# Side-chain changes in a minibinder against a Patescibacteria nuclease-domain protein

The target is the Phage-Barnase-EndoU-ColicinE5/D-RelE like nuclease 3 domain-containing protein from the Patescibacteria group.

Target sequence: MEDISNYEKIRQDSENFYRKTGKIACPAFKNELVYFTSEGFNHLIYKGNRTERTKQDQITKLKLLGRAVELVRIATTHQEYEESIKEFSVKKFKQKVRESKIVKYWGLIAIMNGWKIKVIIRQIGDNGQRHFWSVIPNWVTSQYRDMKFRSQMKGDPDND

Starting minibinder sequence: MNILVTYNQDKDVFLVVIDGLEPNYRIRDEGGDLYFQNLLGDEYSEEVLRQIRAWVRELLELRR

Co-folded model of the target and the binder:
């Protein structure tokens, strides 16, 4: 409750930090870049395309951004992975067409000062940039306690 | 003090980063015993090392 009263400051500070971060080489991807784009920041605020998360959920994720950036910087491997096929409206020859793309998600899991967190990295299409998608605290769901390394991702990466 | 512990499943080792960007320790679990390789040469108190061991053991739980 007290954190909610400071929501606007927390969000603005977090967005400034996020924008300054920009992109980070990640060892888990052979030191290729992970981008911190506007879509990733918006996903801390909204689920899917349009459903706003509760202010409590937003604050929780925003306060974890610093830890998420640290994890991306040092992670040497992922622990979860998922692919799905999704349709996107794209513009070709001044027309909107629907195009299927493989969407890849990686879960990077670590313990940071007692916090067990997962960072989700997303890539749309084989030529897309890997980018930050979410950060999730360790108490999110009970199914994570049964998770195996390199297993299919638990939960719903689009909405987590 | 900021301590990050993560697991590299390809090499089956844990990495510990303390107040920096590079790993301080690489830790291998062999038969329930944790073996530390000090990569940066810094020394930390037994309390810090005990905490690190506890967190590494939590990550062993995730291997199942």
């Amino acid at each position: 409750m007290e954190d909610i009263s400071n929501y606007e400051k927390i969000r603005q500070d977090s967005e400034n930090f996020y924008r300054k971060t920009g992109k980070i080489a990640c060892p888990a991807f052979k030191n290729e870049l992970v981008y911190f784009t506007s879509e990733g920041f918006n996903h801390l605020i909204y689920k899917g395309n349009r459903t706003e998360r509760t202010k409590q959920d937003q604050i929780t994720k925003l306060k974890l951004l610093g830890r998420a950036v640290e994890l991306v910087r040092i992670a040497t491997t992922h622990q979860e992975y998922e692919e799905s096929i999704k349709e996107f409206s794209v513009k070709k020859f001044k027309q909107k067409v629907r195009e299927s793309k493989i969407v890849k998600y990686w879960g990077l899991i670590a313990i940071m000062n007692g916090w067990k967190i997962k960072v989700i990295i997303r890539q749309i299409g084989d030529n897309g940039q890997r980018h930050f998608w979410s950060v999730i605290p360790n108490w999110v769901t009970s199914q994570y306690r049964d998770m195996k390394f390199r297993s299919q991702m638990k939960g719903d990466p689009d909405n987590d | 003090m900021n301590i990050l512990v993560t697991y590299n499943q390809d090499k089956d080792v844990f990495l510990v980063v303390i107040d920096g960007l590079e790993p301080n320790y690489r830790i291998r679990d062999e038969g329930g015993d944790l073996y530390f390789q000090n990569l940066l040469g810094d020394e930390y108190s037994e309390e810090v090392l005990r905490q690190i061991r506890a967190w590494v053991r939590e990550l062993l739980e995730l291997r199942r």

All complexes described here are computer models, and every binding outcome is predicted from them rather than measured.

## The binder's N-terminal segment and helix

The N2I mutant scores below the starting design, which serves as the parent until a mutant outranks it. The change replaces a polar amide in the binder's N-terminal loop with a branched hydrocarbon. Neither design is placed reliably on the target, so contacts cannot explain the difference.

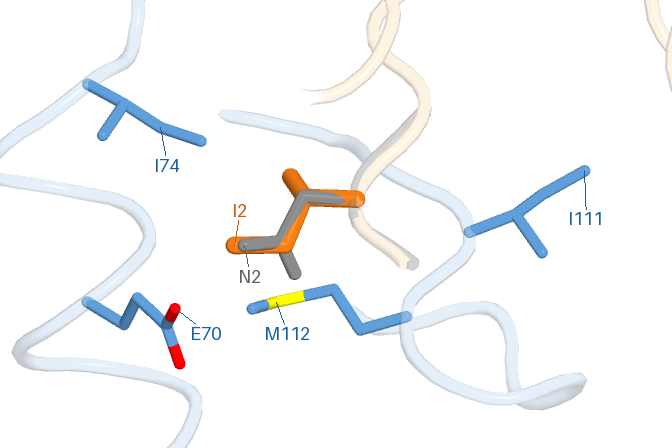
N2I with the parent overlaid on the mutant's pose, showing the old side chain in gray, the new one in orange, and target Glu70, Ile74, Ile111 and Met112 in blue. These views use one predicted model apiece and draw its polar contacts as dashes; the text counts only contacts that most of the models share.

With I3H, in the binder's first strand, predicted affinity falls. Histidine is more polar than isoleucine and generally less suited to a strand, which may matter, but the binding mode remains uncertain.

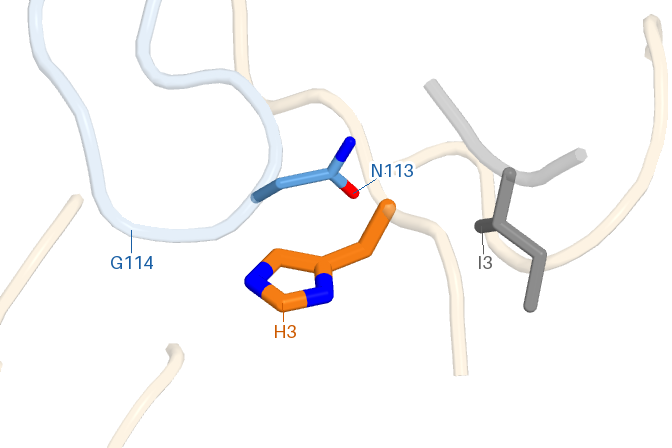
I3H with target Asn113 and Gly114.

L62K, in the binder's helix, is computed to be unfavorable. A hydrophobic side chain becomes a positively charged one, and neither model is dependable enough to say what it meets on the target.

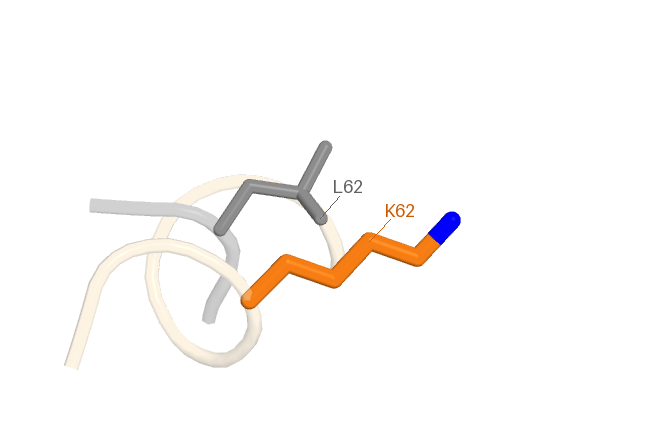
L62K with the parent overlaid on the mutant's pose and no target residue near enough to draw.

The W55Y mutant, also altered in the helix, is predicted to bind more weakly. Tyrosine keeps an aromatic ring but offers less surface than tryptophan. Without a settled orientation for either design, the loss cannot be traced to a contact.

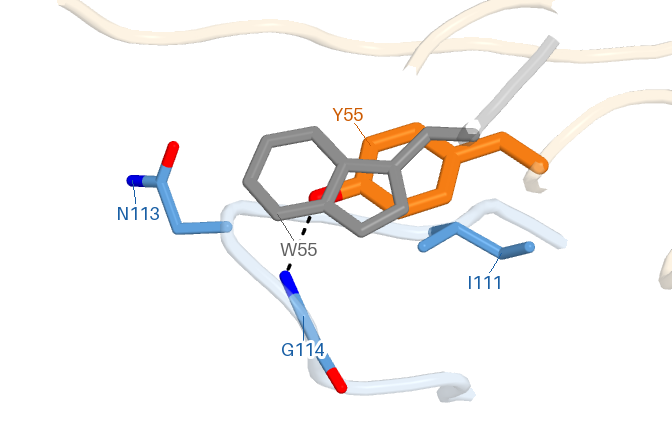
W55Y with target Ile111, Asn113 and Gly114.

N8L, at the far end of the first strand, scores below the parent. Leucine resembles asparagine in size but has no side-chain hydrogen-bonding groups. The placement is again unresolved, and the starting design remains the parent.

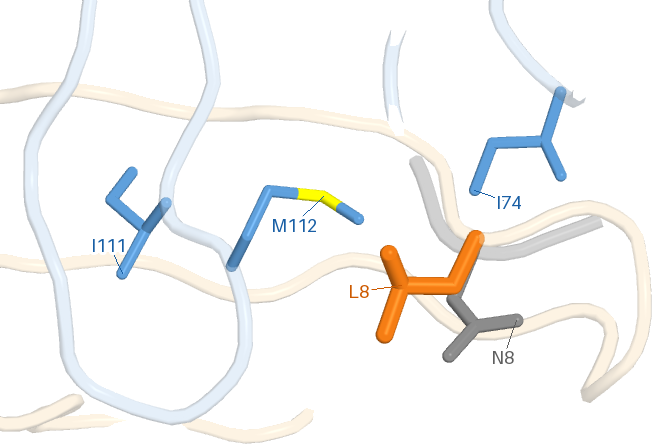
N8L with the parent overlaid on the mutant's pose, beside target Ile74, Ile111 and Met112.

With L4V, in the same strand, predicted affinity rises sharply, and this mutant becomes the parent. The binder now takes a well-defined position in which Val4 rests against target Ile74 and Met112, while its neighbors Ile3 and Val5 form backbone hydrogen bonds to the target. Valine is shorter than leucine, and its β-branched shape favors an extended backbone. It plausibly fits this hydrophobic patch while letting the two main chains come close enough to pair.

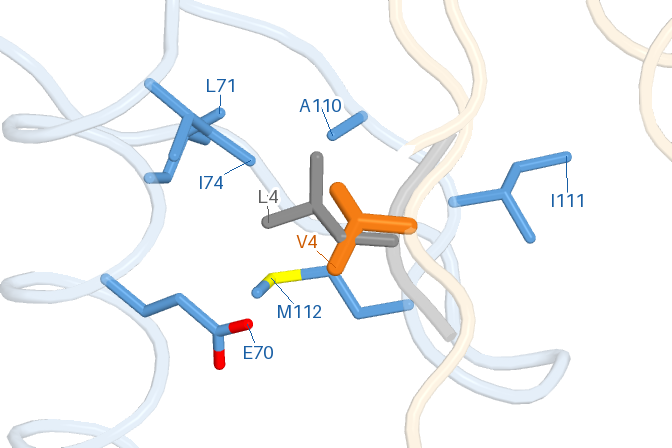
L4V with target Glu70, Leu71, Ile74, Ala110, Ile111 and Met112.

## The target segment from Ile111 to Gly114

V5T scores far below the Val4 parent. Both residues make the same main-chain hydrogen bond with target Ile111. Elsewhere, a hydrogen bond to target Asn113 passes from binder Asn2 to the backbone of Met1, and binder Thr6 gains contact with target Ala110. These small rearrangements hardly explain so large a loss. Since threonine has nearly the shape of valine, the cost may come from placing a hydroxyl where a methyl group is preferred.

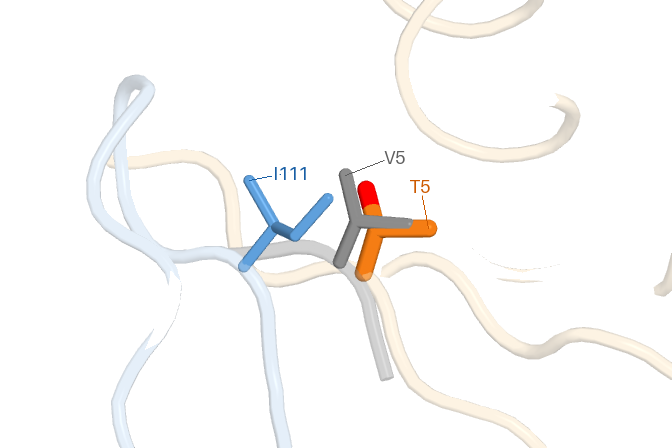
V5T with target Ile111.

W55Y, now made in the Val4 parent, is computed to be strongly unfavorable. Binder Trp55 lies against target Ile111, Asn113 and Gly114, whereas the tyrosine mutant has no reliable binding mode. The broad indole probably covers this stretch, including the backbone left accessible at the glycine, better than a single ring can.

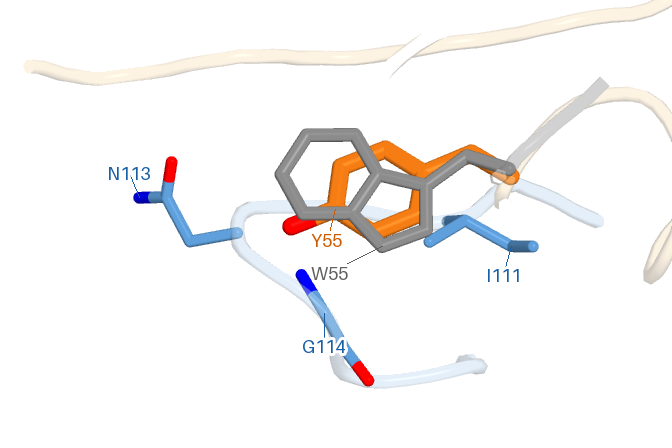
W55Y with target Ile111, Asn113 and Gly114.

The I3S mutant is predicted to bind far more weakly. In the parent, the backbone of Ile3 hydrogen-bonds to target Asn113, and with serine the complex is no longer well defined. Serine has the same backbone groups, so the effect is probably indirect: isoleucine may hold the strand in shape for pairing. That reading also fits the earlier loss with histidine.

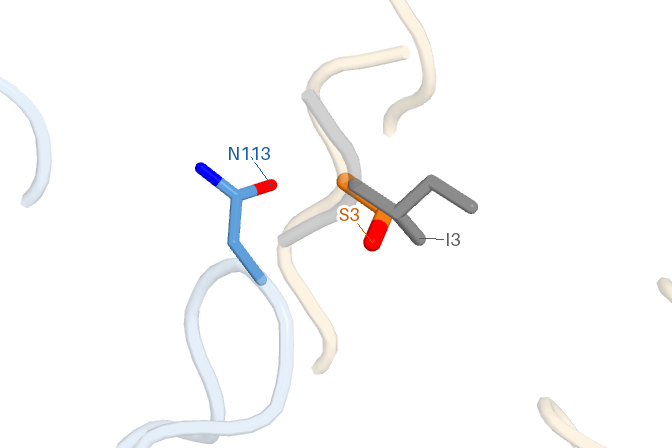
I3S with target Asn113.

## The target helix at Arg73 and Ile74 and the nearby strand

L21G, in a binder loop, leaves predicted affinity about the same and is not carried forward. Leu21 leans on target Arg73, while glycine makes no lasting contact, and binder Gln9 gains contact with target Thr77. The leucine contact appears dispensable, although the gain elsewhere may offset its loss.

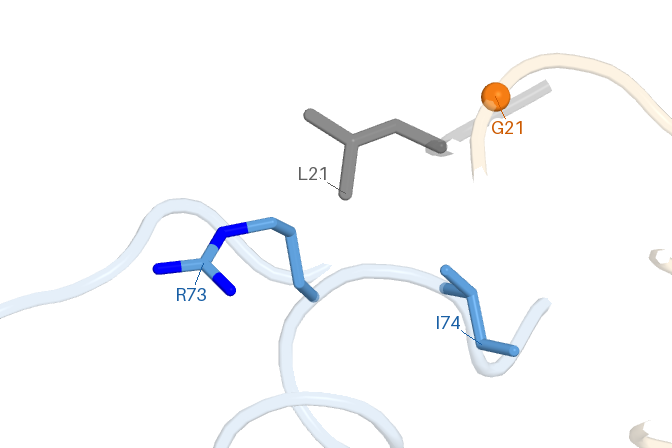
L21G with target Arg73 and Ile74.

At the same position, L21D scores far below the parent. Aspartate only grazes target Arg73 and Ile74 and forms no salt bridge with the arginine. Lost packing is an insufficient explanation, because glycine is tolerated. A short, charged side chain may instead lose water near Ile74 without gaining a partner, or it may disturb the loop.

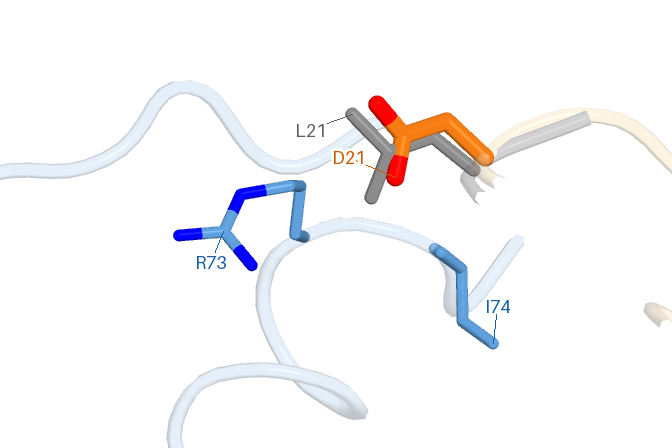
L21D with target Arg73 and Ile74.

The V17H mutant, altered in the binder's second strand, is predicted to bind more tightly, and the change joins L4V in the parent. Both valine and histidine pack against target Ile74, and binder Gln9 picks up contact with target Thr77. The flat imidazole may cover Ile74 better. The Gln9 contact also appears with the neutral L21G change, so it is doubtful as the sole cause.

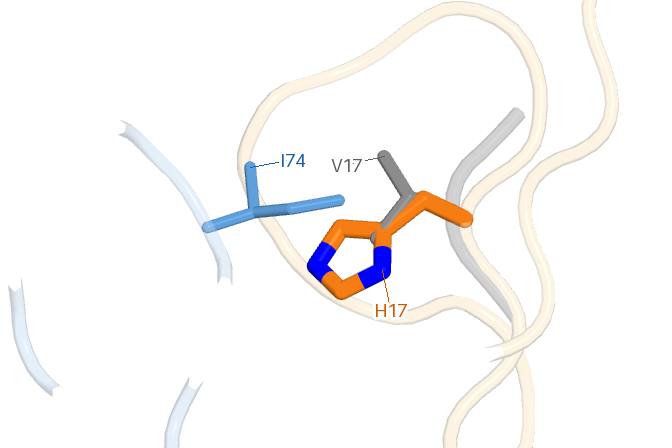
V17H with target Ile74.

With W55L, predicted affinity falls steeply from that of the new parent. Leucine keeps the contact with target Ile111 but no longer reaches Asn113 or Gly114. Binder Ile3 loses a hydrogen bond to target Asn113, and binder Gln9 and Glu58 lose their packing against target Thr77 and Ile111, respectively. New contacts from binder Thr6 to target Ile74 and binder Leu59 to target Lys116 do not compensate. Together with the tyrosine results, this suggests that the site needs the size and shape of the indole.

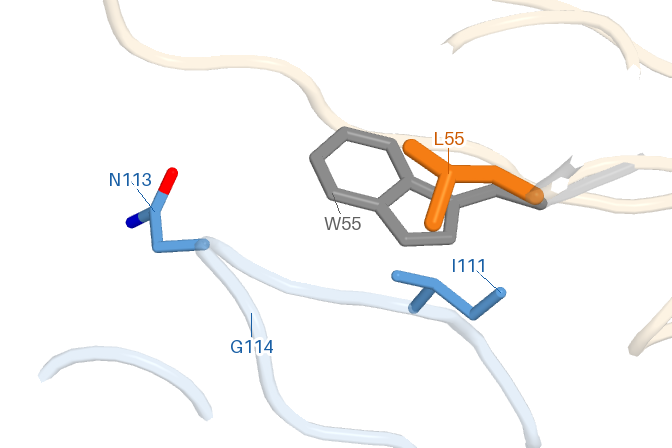
W55L with target Ile111, Asn113 and Gly114.

L21K scores about level with the parent, which keeps its leucine. In this parent Leu21 only brushes target Arg73 and Ile74. Lysine packs against Arg73 but brings two positive charges together, and these effects may cancel. Its long, flexible chain may also keep its charge in water more easily than aspartate can.

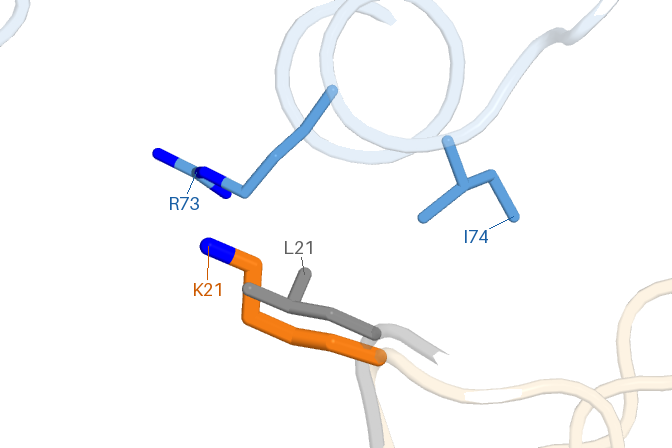
L21K with target Arg73 and Ile74.

## The binder helix and the target surface around Ile109

L59N, in the binder's helix, is computed to be highly unfavorable. Leu59 sits against target Ile111, whereas asparagine holds no consistent contact and the binder shifts on the target. Binder Gln9 and Asp10 lose their packing against target Thr77, and Gln9 loses its hydrogen bond to the backbone of target His78. A nonpolar contact here seems to help position even the distant loop.

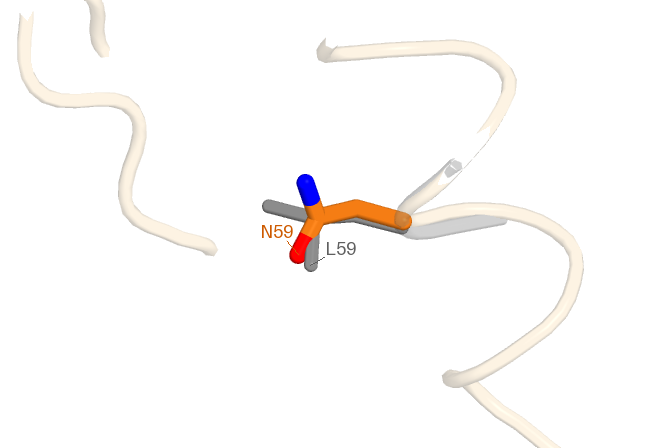
L59N with the parent overlaid on the mutant's pose and no target residue within drawing range.

R63V, near the end of the helix, scores above the parent and is carried forward. Arg63 has no stable partner on the target, while valine settles against target Gln79 and Ile109. Binder Leu62 moves from those two residues to target Lys116, which loses its salt bridge with binder Glu61. Binder Leu59 also gains contact with target Ala110, and binder Thr6 with target Ile74. The added packing apparently outweighs the lost charge pair.

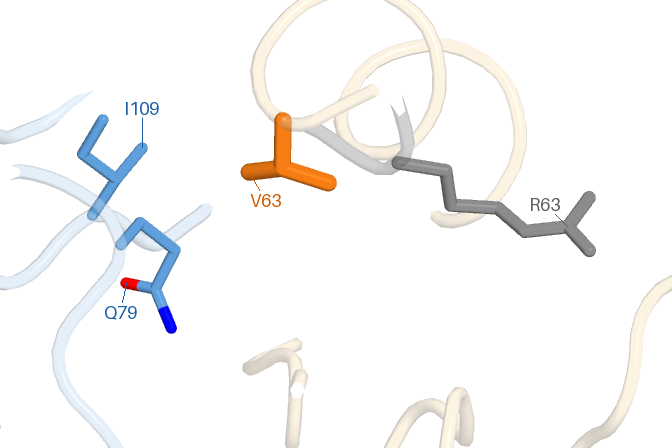
R63V with the parent overlaid on the mutant's pose, beside target Gln79 and Ile109.

The L59H mutant is predicted to bind much more weakly than the Val63 parent and is not retained. Leu59 spans target Ile109, Ala110 and Ile111, but histidine touches only Ile111, and binder Val63 loses contact with target Gln79. As with asparagine, a more polar side chain appears poorly matched to this hydrophobic stretch.

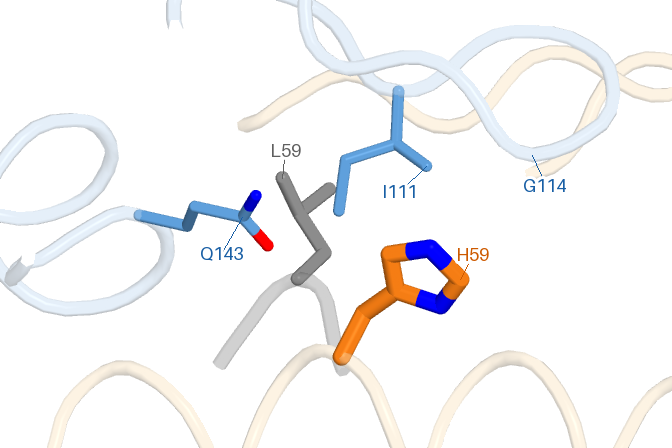
L59H with the parent overlaid on the mutant's pose, beside target Ile111, Gly114 and Gln143.

## The whole interface

The best design combines L4V, V17H and R63V. It has a confidently modeled interface and is predicted to bind far more tightly than the starting design.

Best sequence: MNIVVTYNQDKDVFLVHIDGLEPNYRIRDEGGDLYFQNLLGDEYSEEVLRQIRAWVRELLELVR

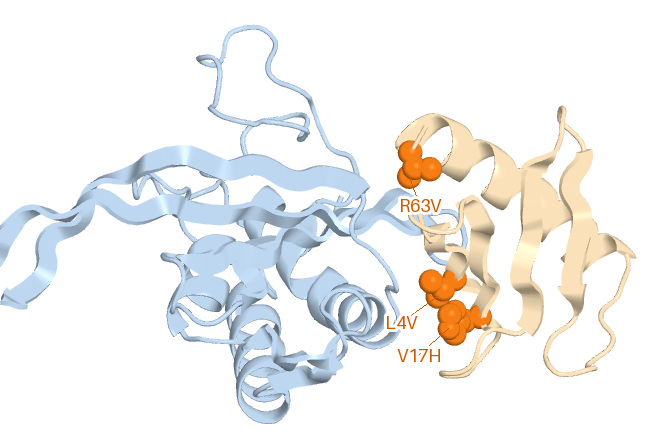
The whole final complex, with the target in pale blue, the binder in pale orange and the side chains that differ from the start as orange spheres.

The predictions favor a binder strand that pairs its backbone with target Ile111 and Asn113 and carries nonpolar, β-branched residues: Ile3, Val4 and Val5. Valine in place of leucine at position 4, facing target Ile74 and Met112, gives the largest computed gain, and histidine is preferred to valine at position 17 beside Ile74. Polar residues flank this core, with binder Asn2 hydrogen-bonding to target Glu70 and Asn113, and binder Tyr7, Asn8 and Gln9 to the target stretch from Thr76 to Gln79.

On the binder helix, the models favor tryptophan at 55 over target Ile111, Asn113 and Gly114, leucine at 59 across target Ile109 to Ile111, and a compact valine at 63 against target Gln79 and Ile109. Binder Leu62 extends this surface to target Lys116 and Trp139. The predictions argue against polar replacements at binder positions 3, 5 and 59, smaller side chains at 55, and aspartate at the otherwise tolerant position 21. Hydrophobic replacements at 2 and 8 and lysine at 62 are also disfavored, although that evidence comes only from designs with an uncertain binding mode.